Reading the interface of a minibinder against a NADAR family protein

The starting design is an 80-residue minibinder of three helices, modelled against a NADAR family protein from Williamsia. Every structure and every effect on binding described here is a computational prediction, not a measurement.

Target sequence: MTDPRPLVIGSFTGAYAYLASAAPVPTPFRGTVFSSSEHAFAAARAAHPDDVVHIASIESAEDATAFGESVEAVEDWGVDRYQAMEIIVAAKFAHNADLGVALAATMGSVLVNGNTAHDQIWGTCVCPEHIDVDGDNALGVILMSVRMRLAAELAAPDPLETESP

Starting design: DEELSEELYELIREQYNDEKYREQMRRLVRKALEKREEIEEAEDDEEAEEAREELIEVVEEIEDIINPFYQLVLRVLARQ

This is the structural model for those sequences.
């Protein structure tokens, strides 16, 4: 029996865990394949090549983020971080085609990076402190943008021919 | 191509750094969450369907806003 699609995906957990930036999904960026989008994002912020190399060697996304925040950032990071995330998310889903299909299948749903980690830039924090303050949900917006391209690419084949096999 | 990459970079940079764009997205996401709650709390099928239709309209509005950005990126890439 077909279940109605959810119109809002409010957290990147369970069946949607692959959408999270910390998910252990190989993510190519600037010639390196990072263990996650968070590794790649930390590397994008890092001003020095030695710090980028170190980030690539870190096992967990949490530790990569923590190290990345401790090092010198590239100039204009506050403005450039959105473009970096867009490139990284696009690369993640192009490199991992099955996940790209899964992301495209969420067309018609609002993707909300709900969190309790006080992230009001890349998501919407739902903790009691932030219940009345809307987050930007930038990761969710970027995912929906990348999703739109992927859905268009998947729709290009003739649907009748793809049903035949 | 480095030239096309820089044009793409500037377009993405301008869009996501536009406070008007972010404010519009914050409002639409808030509305989507509110309509989802209305569907969950609806007392009858008519009330639920009205809220669902409004939520679908919100999703479409979000996608329309994102679509002009996506189309601009595609045009820059097509110049390659």
């Amino acid at each position: 029996m077909t279940d109605p699609r959810p119109l809002v995906i409010g957290s990147f957990t369970g069946a949607y865990a692959y959408l999270a930036s910390a998910a252990p999904v190989p993510t190519p960026f600037r010639g390196t394949v990072f263990s996650s989008s968070e590794h790649a994002f930390a590397a994008a912020r890092a001003a020095h090549p030695d710090d980028v190399v170190h980030i690539a060697s870190i096992e967990s996304a949490e530790d990569a983020t923590a190290f990345g925040e401790s090092v010198e950032a590239v100039e204009d990071w506050g403005v450039d971080r959105y473009q970096a995330m867009e490139i990284i998310v696009a690369a993640k889903f192009a490199h991992n085609a099955d996940l790209g299909v899964a992301l495209a299948a969420t067309m018609g749903s609002v993707l909300v990076n709900g969190n309790t980690a006080h992230d009001q830039i890349w998501g919407t924090c739902v903790c009691p402190e932030h219940i009345d303050v809307d987050g930007d949900n930038a990761l969710g917006v970027i995912l929906m943008s990348v999703r739109m391209r992927l859905a268009a690419e998947l729709a290009a084949p003739d649907p009748l021919e793809t049903e035949s096999p | 191509d480095e030239e096309l990459s820089e044009e793409l970079y500037e377009l993405i940079r301008e869009q996501y750094n536009d406070e008007k764009y972010r404010e519009q997205m914050r409002r639409l996401v808030r509305k989507a969450l509110e309509k989802r709650e209305e569907i969950e709390e609806a007392e009858d099928d008519e009330e639920a369907e009205e809220a669902r239709e409004e939520l679908i309209e919100v999703v479409e509005e979000i996608e329309d806003i994102i679509n002009p950005f996506y189309q601009l990126v595609l045009r820059v890439l097509a110049r390659q």

The binder's first helix lies along target V79 to E86, with binder Y16 against target Y82, V141 and I142. Its second helix brings arginines to the target loop holding D134 and D136. Its third runs from target L7 and V8, past G108 and V110, to the helix carrying M144, M148 and R149. Each step makes substitutions in the binder and compares the variant with the baseline, the best design so far.

Step 1. Is the R26N/V59H variant worse at binding than the baseline?

Result: Yes, it is predicted to be far worse. In the baseline, binder R26 lies along target D134 to D136 and forms a salt bridge with D136, while binder V59 rests on target G108 and V110. The variant cannot be placed reliably, so its contacts are unknown. Asparagine lacks arginine's reach and charge, a plausible cost beside an acidic loop, but the two substitutions are not tested apart.

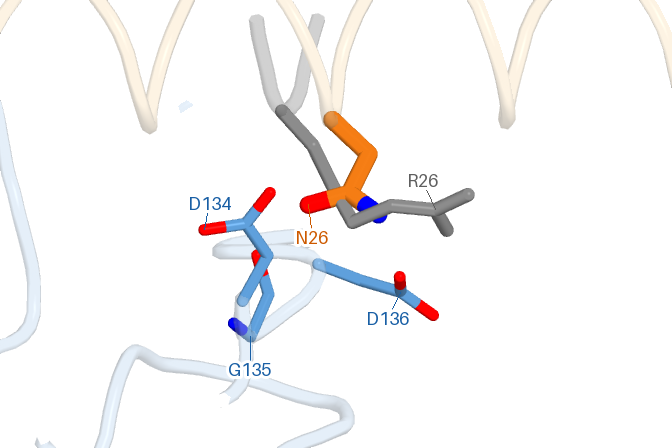
R26N beside target D134, G135 and D136, with the old side chain gray, the new one orange and target residues blue. Each close-up shows one of several predicted models, with close polar atoms joined by dashes; a bond that most other predictions lack is treated as absent in the text.

Step 2. True or false: Y21L/N67K would outperform the baseline in binding the target.

Result: False, it is predicted to underperform. Binder Y21, in the second helix, touches target V141, and leucine does not keep that contact. Binder K67 meets target M148 just as asparagine does. The lost ring may matter, though a new positive charge near a hydrophobic patch could also contribute.

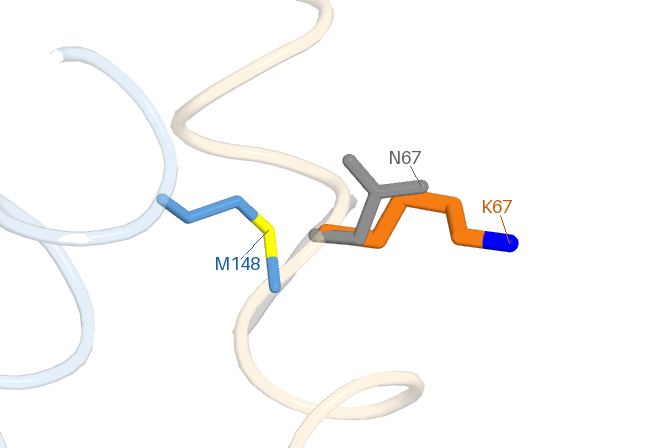
N67K with target M148.

Step 3. If R30G/F69M were made, would binding suffer?

Result: No, predicted binding holds steady. Glycine gives up the salt bridge between binder R30 and target D134, and methionine loses the faint touch of binder F69 on target S145. Binder L33 gains contact with target V112. The bridge appears dispensable, perhaps because the new contact compensates.

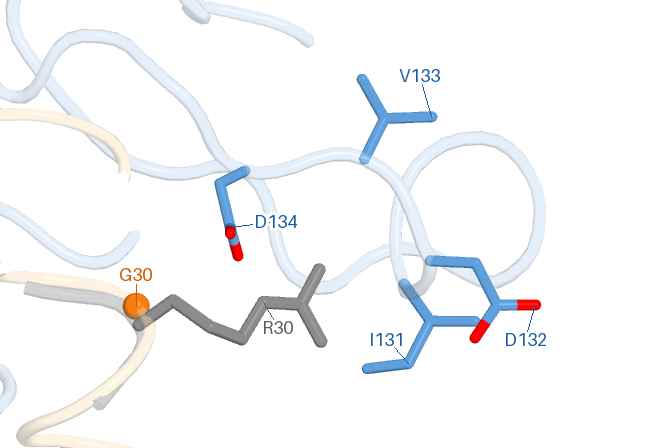
R30G beside target I131 to D134.

Step 4. Is Y16N/E63F an improvement over the baseline?

Result: No, it is predicted to be a large step backward, with no dependable placement on the target. Asparagine puts a small polar group where binder Y16 covers target Y82, V141 and I142. Phenylalanine cannot reproduce binder E63's salt bridge to target R147 or its side-chain hydrogen bonding near the G108 backbone. Either mismatch could be responsible.

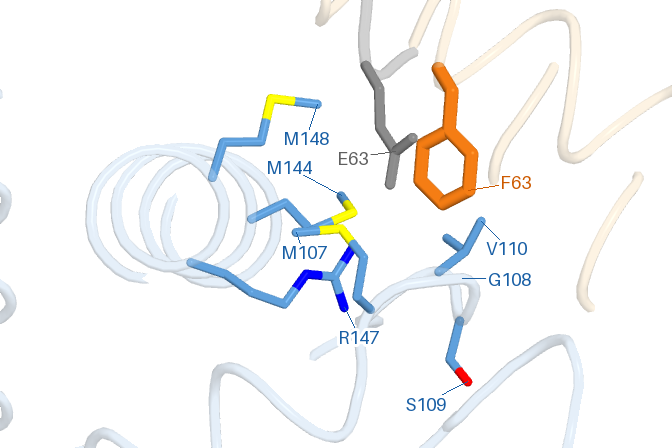
E63F among target G108, R147, M148 and their neighbors.

Step 5. Would Y16L/A32Y hurt how this binder sticks to the target?

Result: Yes, it is predicted to hurt badly, and the modelled arrangement is too uncertain to read. Leucine keeps binder position 16 hydrophobic, but its short, branched shape may fit the patch poorly. Binder A32 already grazes target V8 and V110, so tyrosine there may be too bulky.

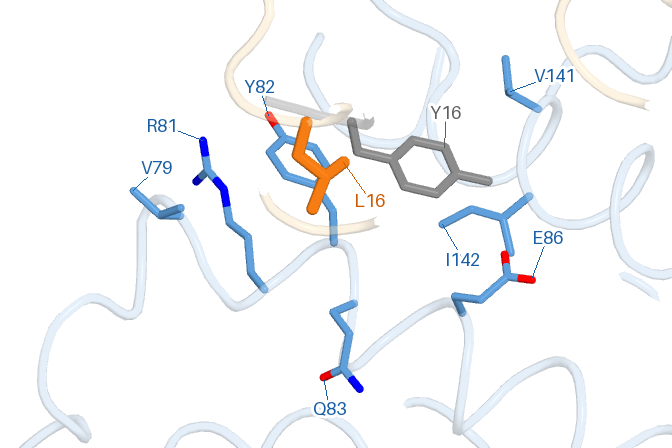
Y16L near target Y82, V141 and I142, with the variant laid onto the earlier design's pose.

Step 6. What does V59H/I62V do to the strength of the complex?

Result: Nothing notable, by prediction. Binder H59 contacts target G108, S109 and V110 and hydrogen bonds to R147 and the G108 backbone, while binder E63 loses its own bond to G108. The smaller binder V62 keeps target M144 but lets go of V110, and binder V29 gains target N137. Gains and losses may cancel. Histidine can fit at 59, which casts suspicion on R26N in step 1, although here the smaller neighbor may make room for it.

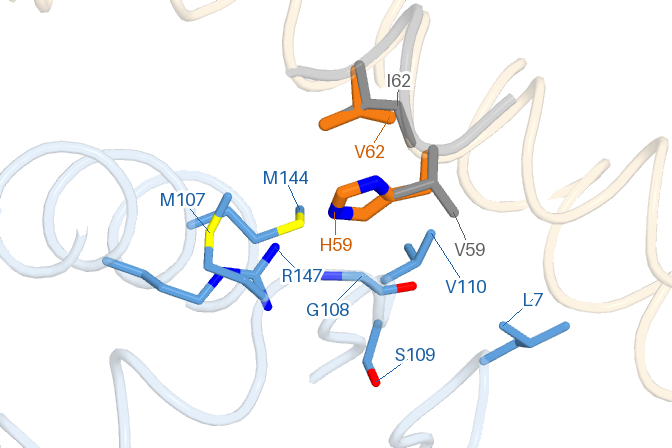
V59H and I62V with target G108, S109, V110, M144 and R147.

Step 7. Is the R36N/N67F variant worse at binding than the baseline?

Result: No, the two are predicted to be comparable. Binder N36 still touches target V8, and binder F67 still touches target M148. Neither the charge at 36 nor the added ring at 67 appears to count for much in this pairing.

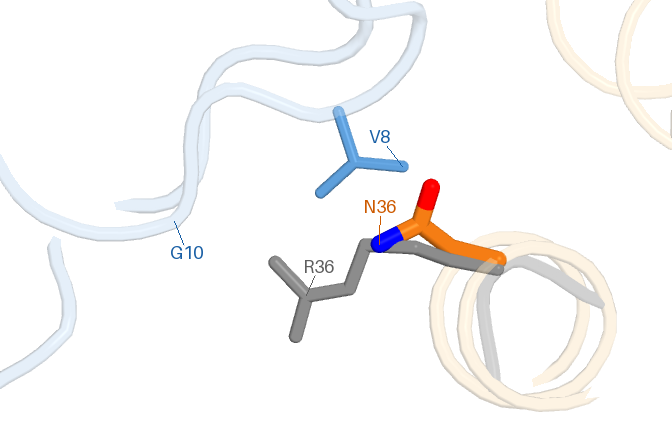
R36N near target V8 and G10.

Step 8. True or false: V29N/L55P would outperform the baseline in binding the target.

Result: False, it is predicted to underperform by a wide margin, and no trustworthy complex emerges. In the baseline, binder V29 sits on target V112 and binder L55 covers target L7 and V8. Asparagine is a poorer partner for valine, and proline is likely to disturb the third helix by removing a backbone hydrogen bond.

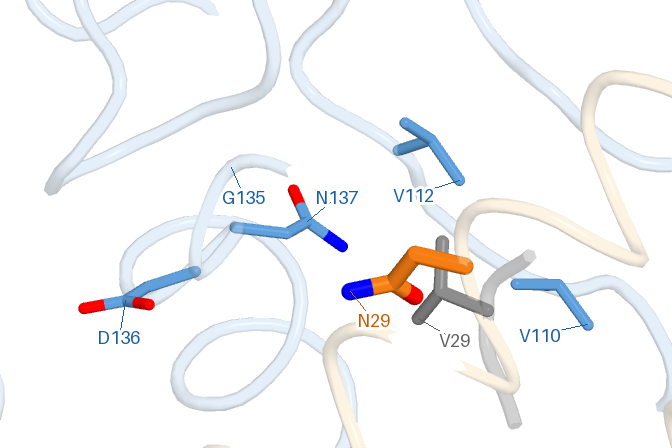
V29N near target V110, V112 and G135 to N137.

Step 9. If Y16F/R30Q were made, would binding suffer?

Result: No, it is expected to hold steady. Binder F16 keeps target Y82, V141 and I142 and adds A138, so the tyrosine hydroxyl seems unnecessary. Binder Q30 stays against target D134 without a salt bridge, a second sign that this bridge is optional.

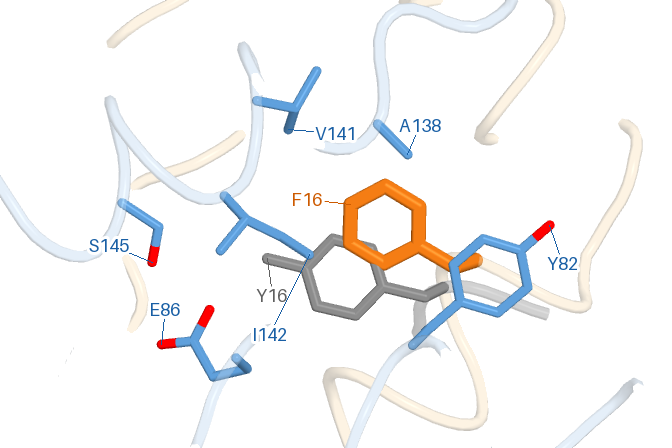
Y16F among target Y82, A138, V141 and I142.

Step 10. Is Y21F/R26K an improvement over the baseline?

Result: No, it is predicted to be on par. Binder F21 preserves the contact with target V141 that leucine loses. Binder K26 lies along target D134 to D136 and retains the salt bridge to D136. Keeping a ring at 21 and a long, positive side chain at 26 seems sufficient.

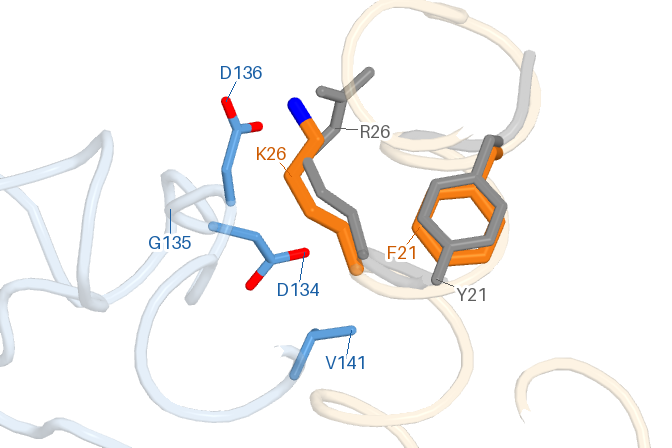
R26K and Y21F with target D134, G135, D136 and V141.

Step 11. Would V29E/L55A hurt how this binder sticks to the target?

Result: Yes, it is predicted to hurt severely, leaving the binder's position unresolved. Glutamate at binder 29 would put a negative charge against target V112, close to an acidic loop. Alanine at binder 55 suits a helix but offers little surface to target L7 and V8. The same two positions change in step 8, so their separate roles remain unknown.

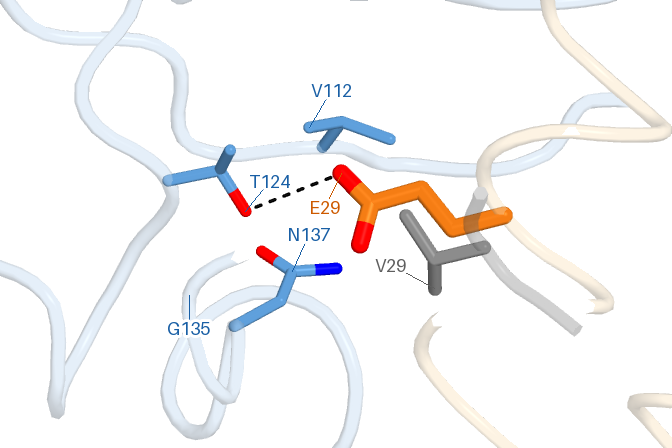
V29E near target V112, T124, G135 and N137.

Step 12. What does N17E/R52A do to the strength of the complex?

Result: It weakens the complex in the prediction. Binder N17 hydrogen bonds to the backbone of target V79 and touches V79 and Y82, whereas glutamate keeps only the touch on V79. Binder A52 hardly reaches target L7, which arginine rests against. Both losses may contribute.

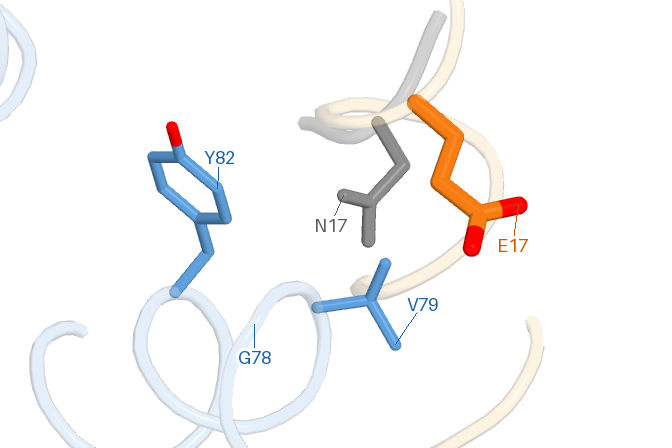
N17E with target G78, V79 and Y82.

Step 13. Is the Y16M/E63D variant worse at binding than the baseline?

Result: No, it is predicted to be better, and it becomes the baseline. Binder M16 keeps target Y82 and V141, trading I142 for A138. Binder D63 retains the salt bridge to target R147 but loses G108 and M148. These contacts do not explain the gain. Flexible methionine may settle well into the hydrophobic patch, but neither substitution can be credited alone.

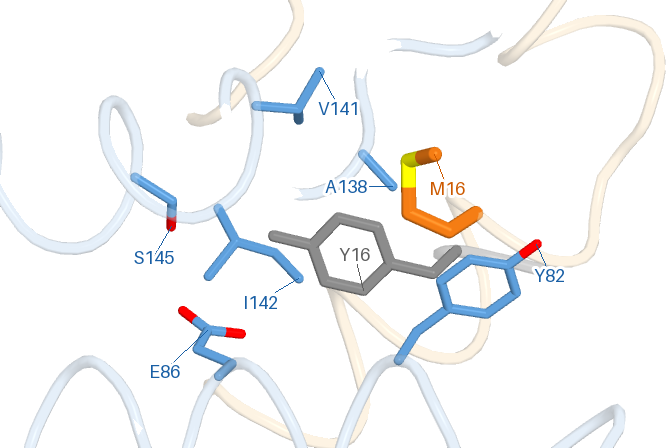
Y16M among target Y82, A138, V141 and I142.

Step 14. True or false: R36N/Y70H would outperform the baseline in binding the target.

Result: False, the two are predicted to tie. Binder N36 again keeps target V8. Binder H70 does not maintain tyrosine's contact with target M148, and binder M16 slips from target V141. The contacts leave it unclear why these losses cost so little.

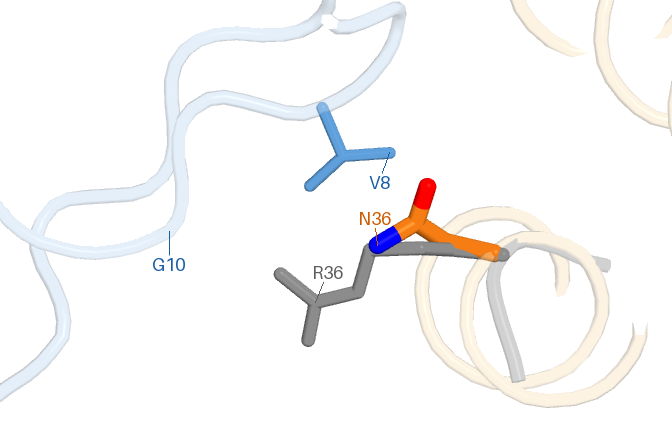
R36N beside target V8 and G10.

Step 15. If V29T/V73W were made, would binding suffer?

Result: No, predicted binding actually improves, and both substitutions join Y16M/E63D in the baseline. Binder V73 has no lasting partner, but tryptophan reaches target R149, A152 and E153. Binder T29, branched like valine, keeps target V112 and adds N137. Binder I12, M16 and M25 gain target Y82, I142 and D136 respectively, while binder V59 loses target V110. The broad ring plausibly helps by extending the interface, though threonine may share the credit.

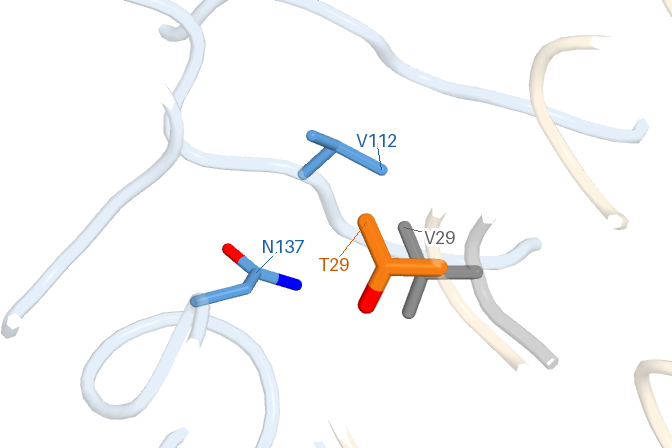
V29T with target V112 and N137.

Step 16. Is R22N/Y70Q an improvement over the baseline?

Result: No, the prediction is a large step backward. Binder N22 loses the salt bridge to target D136 and only brushes it. Binder Y70 now spans target M148, R149 and A152, but glutamine keeps only M148. Binder I12 and M25 also lose contacts, while Y9 and V59 gain some. The earlier tolerance of histidine at 70 hints that the lost charge matters, but that comparison predates W73.

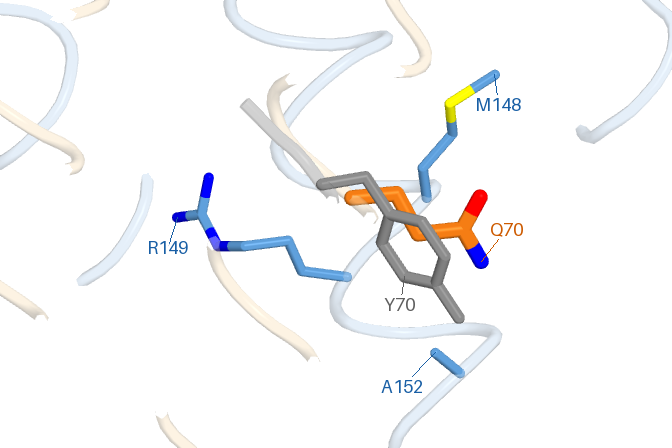
Y70Q with target M148, R149 and A152.

Step 17. Would L8I/N17D hurt how this binder sticks to the target?

Result: Yes, it is predicted to hurt a great deal. Binder I8 loses leucine's contact with target R149. Binder D17 only skims target V79 and Y82, and the backbone hydrogen bond is gone. Binder I12, M16 and M25 give up their step 15 gains, and new contacts from binder V59 and L77 do not make up for the losses. Aspartate is asparagine's size but lacks its amide donor, as does the glutamate of step 12, suggesting that the hydrogen bond matters.

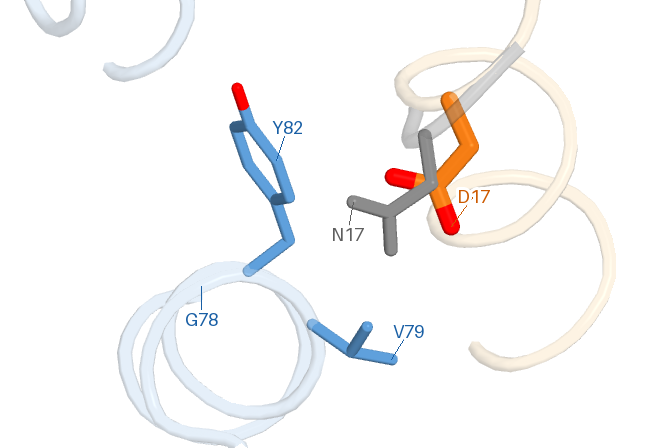
N17D with target G78, V79 and Y82.

Step 18. What does F69L/W73Y do to the strength of the complex?

Result: It greatly weakens the modelled complex. Binder Y73 does not hold tryptophan's contacts with target R149, A152 and E153, and binder L69 loses a marginal touch on target S145. Binder I12, M16 and M25 again shed their step 15 gains, while binder V59 recovers target V110. Since methionine at 69 is tolerated in step 3, losing tryptophan is the likelier cause.

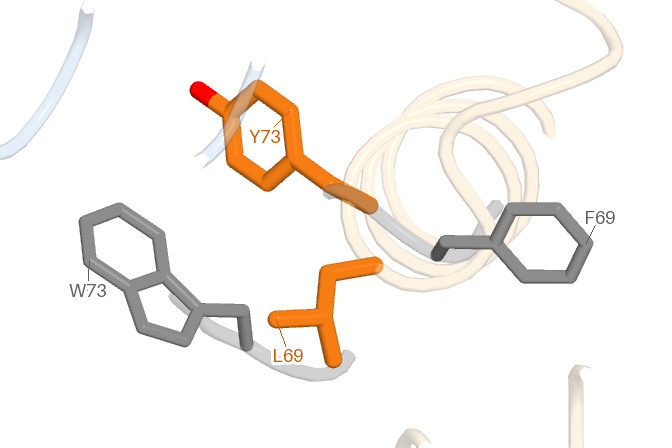
W73Y and F69L, with the old binder laid onto the new pose and no target residue close enough to draw.

The best design overall comes from step 15 and carries Y16M/V29T/E63D/V73W. It is predicted to bind far better than the starting design, with a confidently modelled interface.

Final design: DEELSEELYELIREQMNDEKYREQMRRLTRKALEKREEIEEAEDDEEAEEAREELIEVVEEIDDIINPFYQLWLRVLARQ

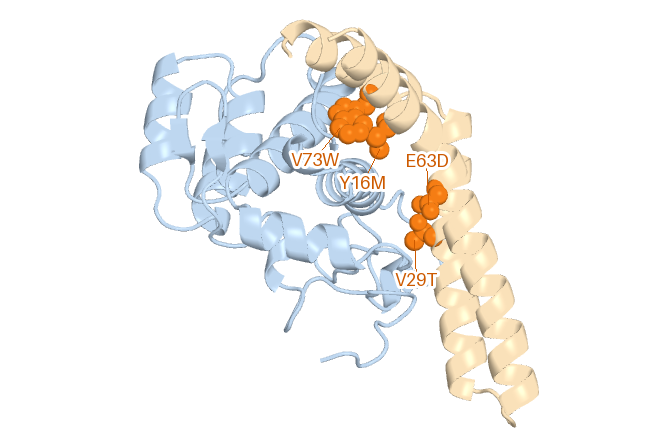
The whole final complex, with the target pale blue, the binder pale orange and the side chains that differ from the start as orange spheres.

The predictions favor a binder that covers the target's hydrophobic patches and matches the polar groups beside them. At binder 16, methionine or an aromatic ring suits target Y82, A138, V141 and I142. Asparagine at binder 17 supplies a hydrogen bond to the target V79 backbone, and long, positive side chains at binder 22 and 26 pair with target D136. Valine or threonine fits binder 29 against target V112, with leucine at binder 55 over target L7 and V8. Along target M144 to E153, the favored design uses isoleucines at binder 62 and 66, aspartate at 63, tyrosine at 70 and tryptophan at 73. Binder 30 and 36 appear more forgiving.

Because substitutions come in pairs, the cautions are inferences. The predictions disfavor acids at binder 17, asparagine at 16, 22 or 26, leucine at 16 or 21, a bulky ring at 32, asparagine or glutamate at 29 combined with loss of L55, and tyrosine in place of W73.